The target is N-acetylmuramic acid 6-phosphate etherase from Vibrio, an enzyme of bacterial cell wall recycling, and the sequence used here may be just one domain of it. The site is a patch of helices and the loops that adjoin them. The binder is a nanobody of 124 residues. All structures and binding effects described here are computational predictions, with nothing measured.

Target sequence: MANDALLSALSHIVSKEQELNDLEQHFQSPKPHHKAENEQEKLKKRAVRIVMQATDCDTQTAQSLLQECGYSAKVAILMLLTGVDADLAKEKLSESDGVLHKVIKDQ

Starting nanobody: QVQLVESGGGLVQAGDSLTLSCAASGRPSRSSPTGWFRQHPGKEREFVASIIALTGFTYYADSVKGRFTISRDDVKNMVYLQMNSLKPEDTAVYYCAAEAPGPHYYSEKYYDYWGQGTQVTVSS

A model of the two together, with the target as the first chain:
């Protein structure tokens, strides 16, 4: 039961790996000018969608945790699935070279 | 909308074991912690244990770690608290709670739904 649910969550995360990487790189880069602000809002909505899909949480929860962690979808997903706070989630993610499913599998 | 009902409390002697059950009508989010809290006479509620259904990860207060085990049954929509090696200090009203965000599993103010509680009394 727990292994099947965890495997399902990991499979979903792997299938979204490229989109997660793209969002991570975007939100950790400097933001240039006002046209990027419109793209920023679209990307925030995509981040909310991915967090909801990976964790089956509601929109308000996804938005709140994304704001708490600087809109890193990987960090928010890790916080939701493992219960660790943003700082510890970032540390664990860094130790796995940014590979979210490895962090979740090792938990 | 979730409704929670605890059962299984009672009077036991120190060293005994007891299992509490929490039945949910409605379906709590599988990524949200479901947990147990307890309230000692004259004190504020304190965290006991929580579980995240989607991953099976569990968390325990230091005072119960190694003695208590939280578990769940997704099909029956039930959460259990197995309490072993009970001590008089475990005497409290035990509450089931649901729908906190993941990192706030230990904080009662973030849980949206609560049961009415079940009394556990451990005599020396």
């Amino acid at each position: 039961m727990a292994n099947d649910a965890l495997l399902s969550a990991l499979s979903h995360i792997v299938s979204k790996e490229q989109e997660l990487n793209d969002l991570e790189q975007h939100f950790q880069s400097p933001k240039p000018h006002h046209k990027a602000e419109n793209e920023q809002e679209k990307l925030k909505k995509r981040a909310v969608r991915i967090v909801m899909q990976a964790t089956d949480c509601d929109t308000q929860t996804a938005q709140s945790l994304l704001q708490e962690c600087g809109y890193s979808a990987k960090v928010a997903i890790l916080m939701l699935l493992t219960g660790v706070d943003a700082d510890l989630a970032k540390e664990k993610l860094s130790e796995s070279d940014g590979v979210l499913h490895k962090v979740i599998k090792d938990q | 909308q979730v409704q929670l009902v605890e059962s299984g409390g009672g009077l036991v002697q120190a060293g005994d074991s007891l299992t509490l059950s929490c039945a949910a009508s409605g379906r709590p989010s599988r990524s949200s912690p479901t947990g147990w809290f307890r309230q000692h006479p004259g004190k504020e509620r304190e965290f006991v244990a929580s579980i995240i259904a989607l991953t099976g990860f569990t968390y325990y207060a230091d005072s119960v770690k190694g003695r208590f085990t939280i578990s769940r049954d997704d099909v029956k929509n039930m959460v259990y608290l197995q309490m072993n090696s009970l001590k008089p200090e475990d005497t409290a009203v035990y509450y089931c709670a649901a729908e906190a965000p993941g990192p706030h599993y230990y904080s009662e103010k973030y849980y949206d739904y609560w049961g009415q509680g079940t009394q556990v009394t451990v005599s020396s």

Numbering runs sequentially along each chain, without an antibody scheme. In the starting model, CDR1 residues Ser29 and Ser31 hydrogen bond to the backbone of target Asp56 and Thr55, respectively. CDR2 covers target Leu81 to Gly83, with the nanobody's own Thr55 and Tyr59 bonding to the backbone there. In CDR3, Pro103 rests on target Leu65 and Met79, and Tyr105 on target Gly83.

Every change is made in the nanobody, and each variant is compared with the parent sequence, meaning the best design up to that point.

Following Arg30→Thr/Gly102→Glu, predicted affinity decreases relative to the parent sequence. Arg30 in CDR1 only grazes target Ala5, while Gly102 in CDR3 lightly touches target Met79, Leu80 and Gly83. The variant cannot be placed with confidence. A carboxylate could be awkward beside those nonpolar residues, but this pair does not separate the two changes.

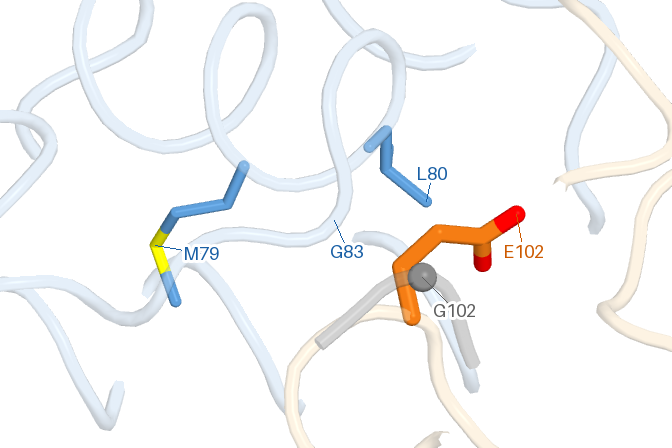
Gly102→Glu near target Met79, Leu80 and Gly83, with the old side chain in gray, the new one in orange and target residues in blue. Here and below, any dashes link polar atoms that lie close in one sampled model; the description keeps to bonds found in a majority of the models.

The Lys109→Asp variant comes out ahead of the parent sequence in predicted affinity. This CDR3 position makes no steady contact with the target as either residue, and nanobody Tyr59 actually loses its packing against target Thr82. The contacts do not explain the gain, though reversing the charge might affect the loop's shape or longer-range electrostatics. Asp109 is carried forward.

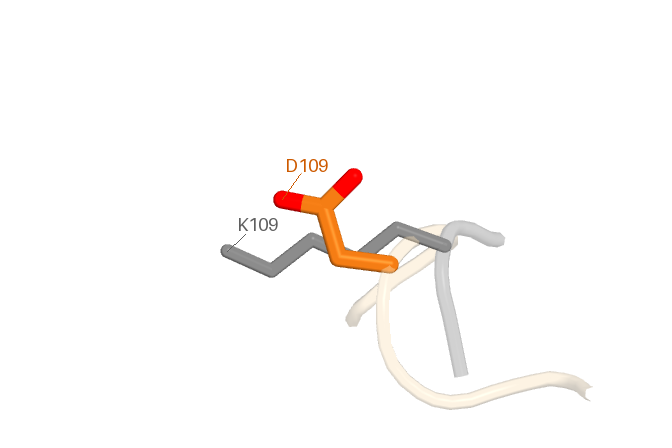
Lys109→Asp, with no target residue near enough to be drawn.

Leu54→Ile/Phe57→Ile likely makes the nanobody a tighter binder than the parent sequence. Both positions are in CDR2. Ile54 keeps the leucine's main-chain hydrogen bond to target Asn3 and its packing on target Ala5 and Leu81, and also reaches target Leu6. Ile57 lies against target Thr82 and Gln107 as the phenylalanine does, and nanobody Ile52 gains contact with target Leu81. Branched aliphatic side chains appear to fit this largely nonpolar surface well, although neither change can be credited alone. Both are kept.

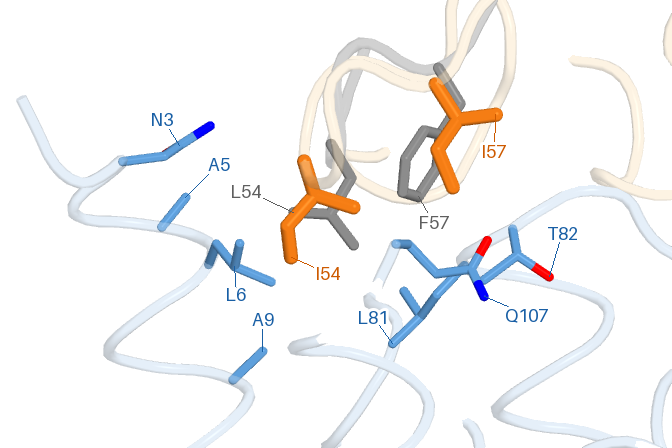
Leu54→Ile/Phe57→Ile among target Asn3, Ala5, Leu6, Ala9, Leu81, Thr82 and Gln107.

The nanobody bearing Ser29→Pro is predicted to stick to the target less well than the parent sequence. Ser29 in CDR1 hydrogen bonds to the backbone of target Asp56, whereas proline only brushes that residue. Proline has neither a hydroxyl nor an amide hydrogen to offer, and it restricts the loop, so the missing bond is a plausible cause.

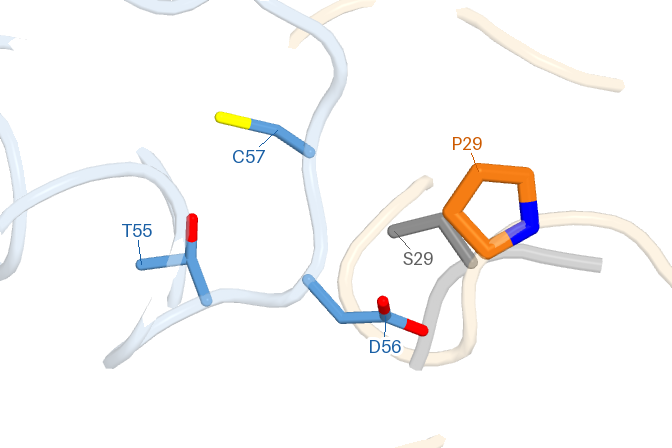
Ser29→Pro beside target Thr55, Asp56 and Cys57.

With Arg27→Tyr/Ile57→Gln, the modelled hold on the target loosens sharply. Arg27 in CDR1 has a faint contact with target Asp56 that tyrosine does not maintain. In CDR2, Gln57 still meets target Thr82 but loses the isoleucine's contact with target Gln107. The variant gives up both a positive charge near an aspartate and a hydrophobic side chain at the interface, and either could matter.

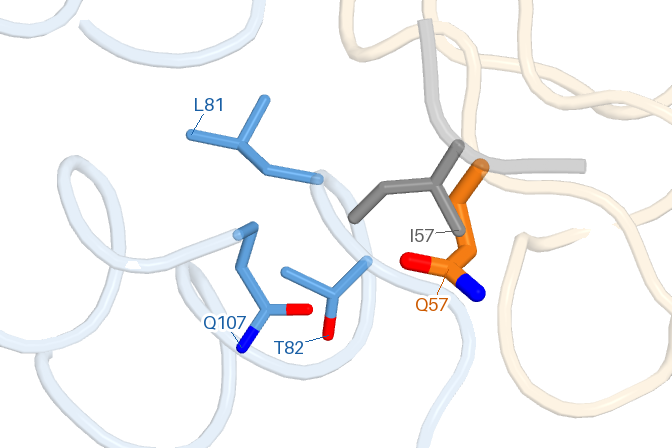
Ile57→Gln with target Leu81, Thr82 and Gln107.

Predicted binding by the Gly102→Glu variant trails far behind that of the parent sequence. Glycine sits close to target Met79, Leu80 and Gly83, and with glutamate there is no reliable model of the complex. This time the change is isolated, so it is enough to do the damage. The likely problem is a long, charged side chain in a tight spot with nothing to compensate for its lost water.

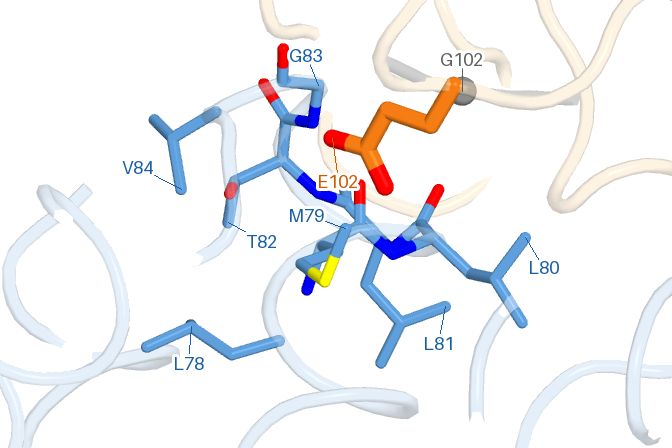
Gly102→Glu, overlaid on the parent's pose, against the target stretch from Leu78 to Val84.

After Pro103→Val/His104→Arg, computed affinity drops steeply from that of the parent sequence. Pro103 is nestled against target Leu65, Met79 and Leu80, and His104 just reaches target Glu68. Arginine might seem a natural partner for that glutamate, and valine is still hydrophobic, yet the variant finds no convincing binding position. Losing the proline ring may alter the shape of CDR3, but the arginine could also contribute.

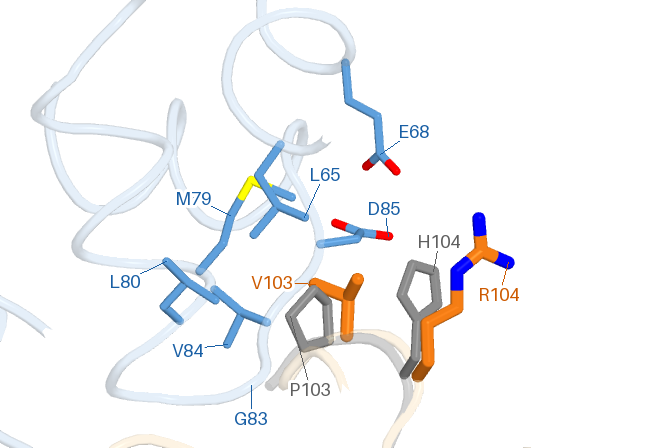
Pro103→Val/His104→Arg, overlaid on the parent's pose, near target Leu65, Glu68, Met79, Leu80 and Gly83.

The Pro103→Thr variant comes out far behind the parent sequence in predicted affinity. The proline's contacts with target Leu65, Met79 and Leu80 give way to an uncertain pose. Threonine is of similar size, but it brings a hydroxyl to a greasy patch and frees a backbone angle that proline fixes. Together with the valine variant, this suggests that the ring matters for loop shape as well as packing.

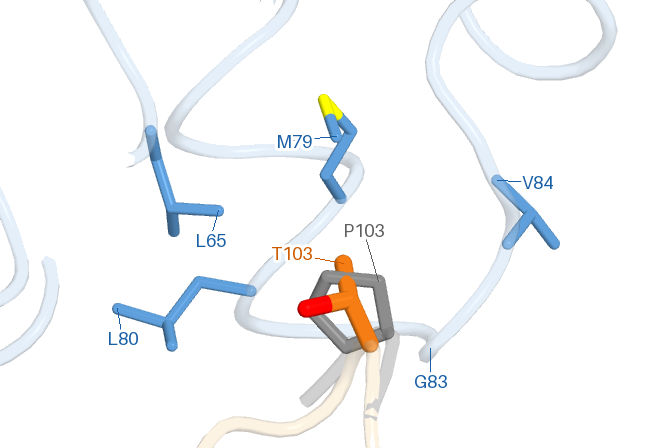
Pro103→Thr facing target Leu65, Met79, Leu80, Gly83 and Val84.

Tyr59→His likely makes the nanobody a looser binder than the parent sequence. Tyr59 in CDR2 hydrogen bonds to the backbone of target Thr82 and lies over target Gly83. Histidine makes only glancing contact with both. It is aromatic and can form hydrogen bonds, but it is probably too short to put a donor where the tyrosine hydroxyl sits.

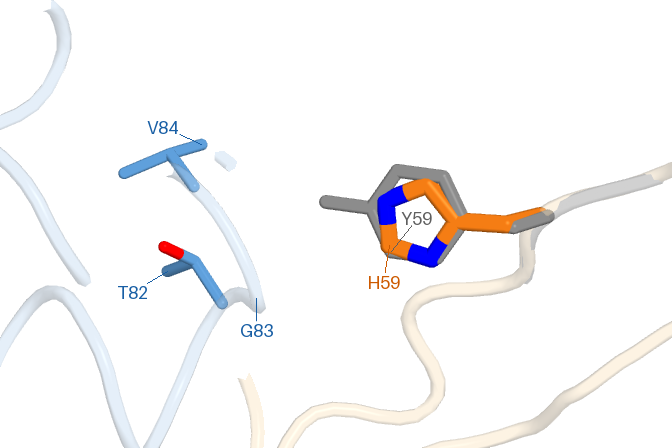
Tyr59→His next to target Thr82, Gly83 and Val84.

The nanobody bearing Pro28→Thr/Gly102→Ser is predicted to stick better than the parent sequence. Position 28 in CDR1 has no steady target contact before or after. In CDR3, the light touch of Gly102 becomes a hydrogen bond from Ser102 to the backbone of target Leu80, along with packing on that residue, while nanobody Pro101 loses contact with target Thr61. Serine seems small enough to fit where glutamate does not, and its hydroxyl suits a carbonyl near a helix end. That is the more visible explanation, but an indirect effect of Thr28 cannot be excluded. Both changes are carried forward.

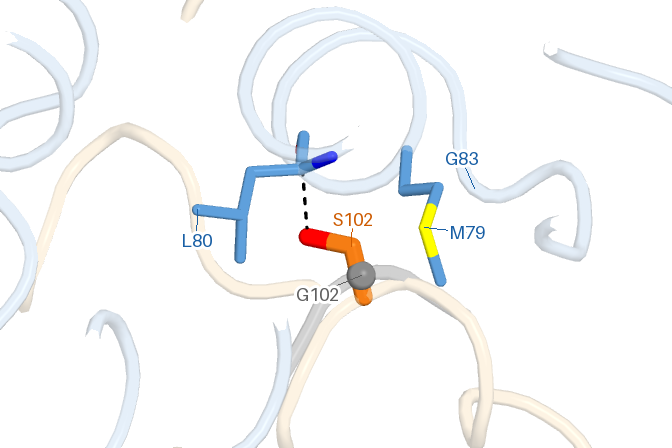
Gly102→Ser with target Met79, Leu80 and Gly83.

With Tyr59→Lys, the predicted grip on the target weakens. The tyrosine's bond to the backbone of target Thr82 and its packing on target Gly83 are replaced by slight contacts with those residues and target Val84. Lysine has length and a donor group, but it is flexible and lacks a flat face. Taken with histidine, it suggests that this position needs a rigid ring and a well-placed hydroxyl together.

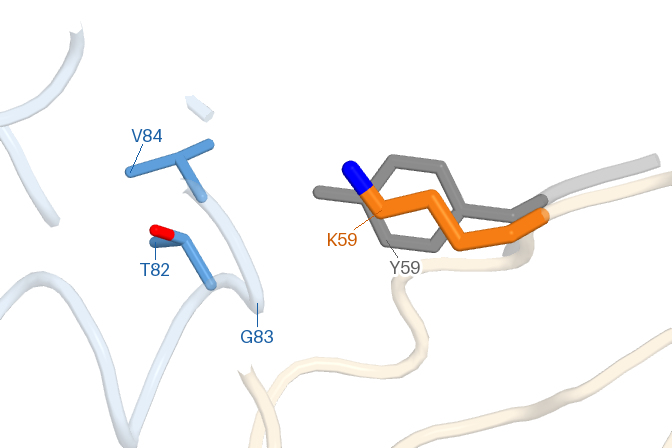
Tyr59→Lys alongside target Thr82, Gly83 and Val84.

Computed binding by the Ser31→Arg variant falls well short of that of the parent sequence. Ser31 packs against target Thr55 and hydrogen bonds to its backbone. Arginine instead bonds to the backbone of target Asp56 and lies along Asp56 and Cys57. Meanwhile, nanobody Ser29 loses its own bond to Asp56, and nanobody Arg30 comes off target Ala5. The larger side chain appears to unseat CDR1, so its new contacts come at the expense of its neighbours.

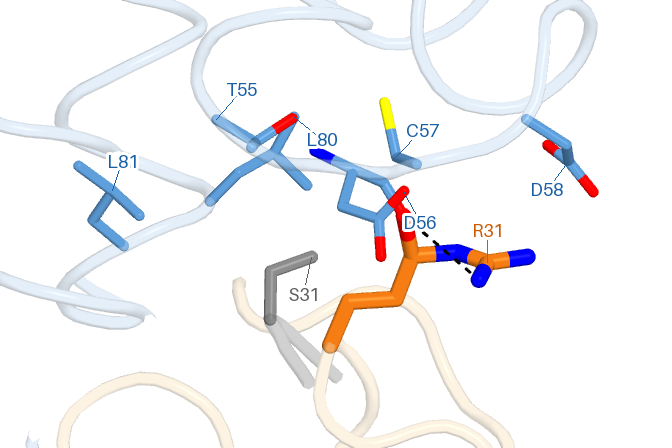
Ser31→Arg near target Thr55, Asp56, Cys57, Asp58, Leu80 and Leu81.

Following Ser31→Tyr/Ser102→Met, predicted affinity decreases greatly relative to the parent sequence. These serines bond to the backbone of target Thr55 and Leu80, respectively, and without them the nanobody has no dependable pose. Each replacement puts a bulky group where a small hydroxyl approaches the target closely. Crowding is a reasonable guess, though the share of each change is unknown.

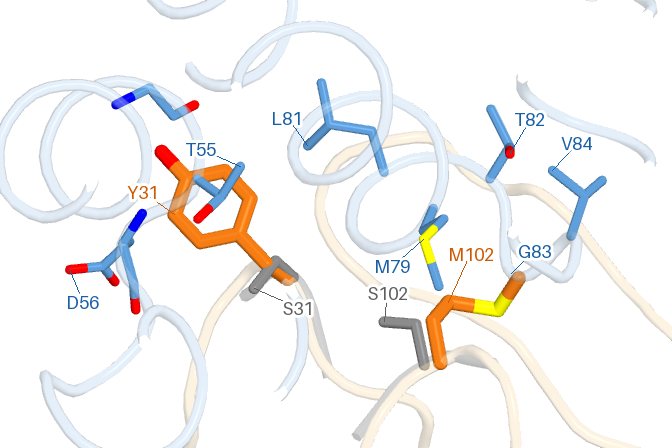
Ser31→Tyr/Ser102→Met, overlaid on the parent's pose, near target Thr55, Asp56, Met79, Leu81 and Gly83.

The Pro103→Arg/Tyr105→Asn variant comes out well below the parent sequence in modelled affinity. In the parent, Pro103 sits on target Leu65 and Met79, and Tyr105 only skims target Gly83. The variant's position on the target is unresolved. A large cation on that hydrophobic patch is an obvious suspect, in line with the other proline replacements, so little can be concluded about Asn105.

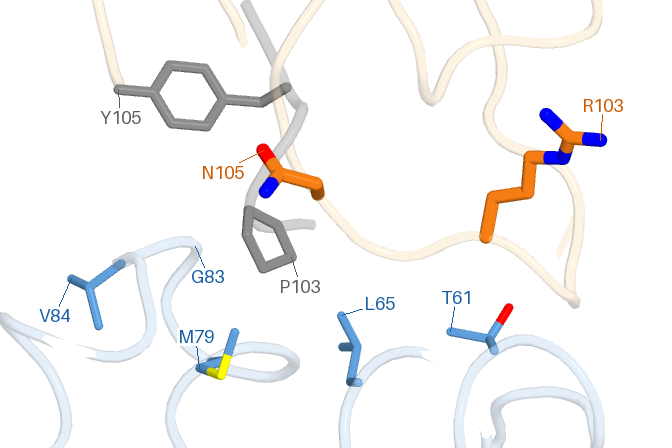
Pro103→Arg/Tyr105→Asn, overlaid on the parent's pose, with target Thr61, Leu65, Met79, Gly83 and Val84.

Ile57→His/Tyr59→Thr likely makes the nanobody a much looser binder than the parent sequence. Ile57 covers target Thr82 and Gln107, and Tyr59 bonds to the Thr82 backbone and covers target Gly83. No trustworthy pose remains after the changes. Threonine keeps a hydroxyl but has much less reach, and histidine is more polar than isoleucine, so this side of CDR2 may lose both its hydrogen bond and its nonpolar packing.

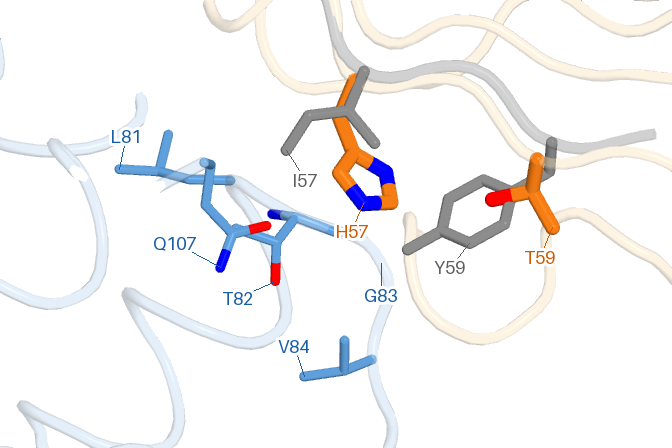
Ile57→His/Tyr59→Thr by target Leu81, Thr82, Gly83, Val84 and Gln107.

The nanobody bearing Ile54→Leu/Tyr105→Gly is expected to stick far less well than the parent sequence. Ile54 contacts target Ala5, Leu6 and Leu81, Tyr105 is at the edge of target Gly83, and the variant cannot be positioned reliably. Leucine at 54 is compatible with the pose in earlier designs, which casts suspicion on the glycine. Tyr105 may support the shape of CDR3 despite its slight contact, but this is not tested alone.

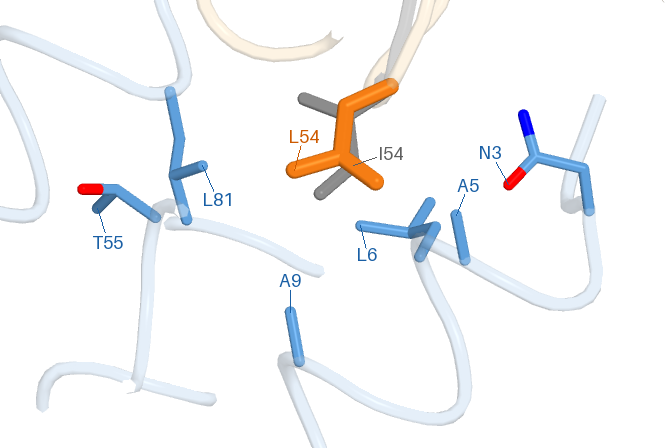
Ile54→Leu, overlaid on the parent's pose, among target Asn3, Ala5, Leu6, Ala9, Thr55 and Leu81.

With Arg30→Ile, the predicted hold on the target is essentially unchanged. Arg30 rests on target Ala5, whereas Ile30 packs against target Asp56 and hydrogen bonds to it through its own main chain. Elsewhere, nanobody Asp74 gains packing and a hydrogen bond with target Ala2, and nanobody Pro101 regains target Thr61. The extra contacts bring no net predicted benefit, which suggests that position 30 has some latitude. The parent sequence keeps its arginine.

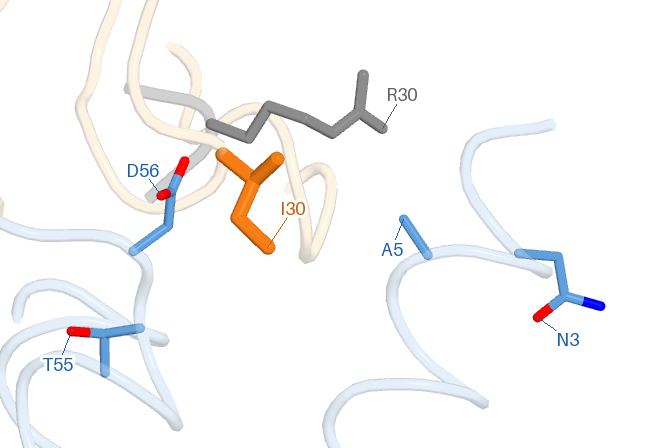
Arg30→Ile with target Asn3, Ala5, Thr55 and Asp56.

Modelled binding by the Ser29→Asp/Tyr105→Arg variant lags far behind that of the parent sequence. Ser29 bonds to the backbone of target Asp56 and Tyr105 grazes target Gly83, while the variant has no well-defined pose. An aspartate side chain cannot normally donate that bond and may be repelled by Asp56. Removing the tyrosine ring could add to the cost.

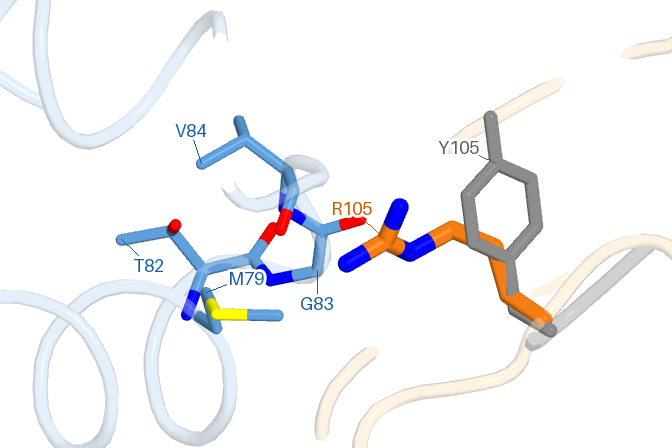
Tyr105→Arg, overlaid on the parent's pose, near target Met79, Thr82, Gly83 and Val84.

After Ser102→Trp/Pro103→Leu, predicted affinity falls a long way below that of the parent sequence. Ser102 bonds to the backbone of target Leu80 and Pro103 lies on target Leu65 and Met79, but the new pair yields no credible placement. Both replacements are hydrophobic, so matching the character of the surface is apparently not enough. This part of CDR3 probably has to stay compact and keep its shape.

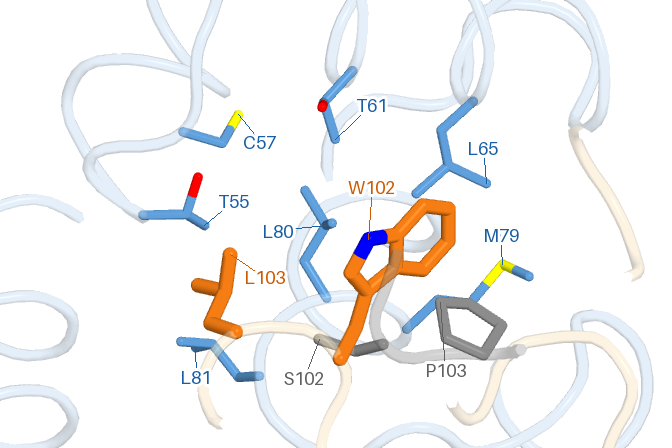
Ser102→Trp/Pro103→Leu among target Thr55, Cys57, Thr61, Leu65, Met79, Leu80 and Leu81.

The best design overall carries Pro28→Thr/Leu54→Ile/Phe57→Ile/Gly102→Ser/Lys109→Asp. It is predicted to bind far better than the starting nanobody, with moderate confidence in the modelled interface.

Final nanobody: QVQLVESGGGLVQAGDSLTLSCAASGRTSRSSPTGWFRQHPGKEREFVASIIAITGITYYADSVKGRFTISRDDVKNMVYLQMNSLKPEDTAVYYCAAEAPSPHYYSEDYYDYWGQGTQVTVSS

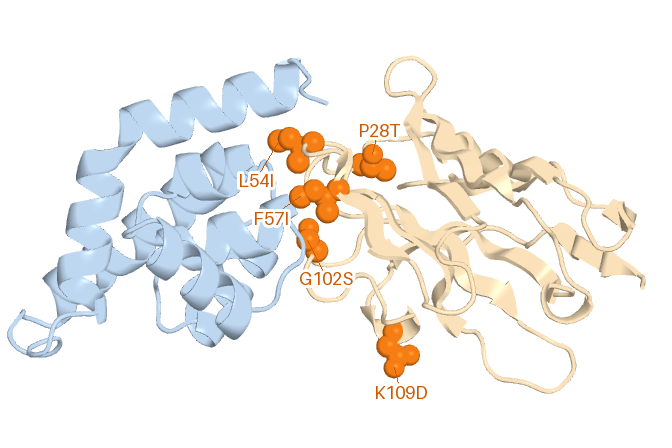
The final complex, with the target in pale blue, the nanobody in pale orange and the side chains that differ from the start as orange spheres.

For this target, the predictions favor neutral hydroxyl groups that reach its backbone, surrounded by compact hydrophobic packing. On the nanobody, that means serines at 29, 31 and 102, directed at target Asp56, Thr55 and Leu80, and tyrosine at 59 to reach target Thr82. Nanobody Thr55 bonds similarly to target Leu81, though it is never varied. The favored packing comes from isoleucines at 52, 54 and 57, spread over target Ala5, Leu6, Leu81, Thr82 and Gln107, and from Pro103 on target Leu65 and Met79. Asp109 is also favored, for reasons the contacts do not reveal.

The predictions argue against large or charged side chains at nanobody positions 31 and 102, against giving up Ser29 or Tyr59, and against every replacement tried for Pro103. Polar residues at 57 and the loss of Tyr105 also look risky, although that evidence comes only from paired changes.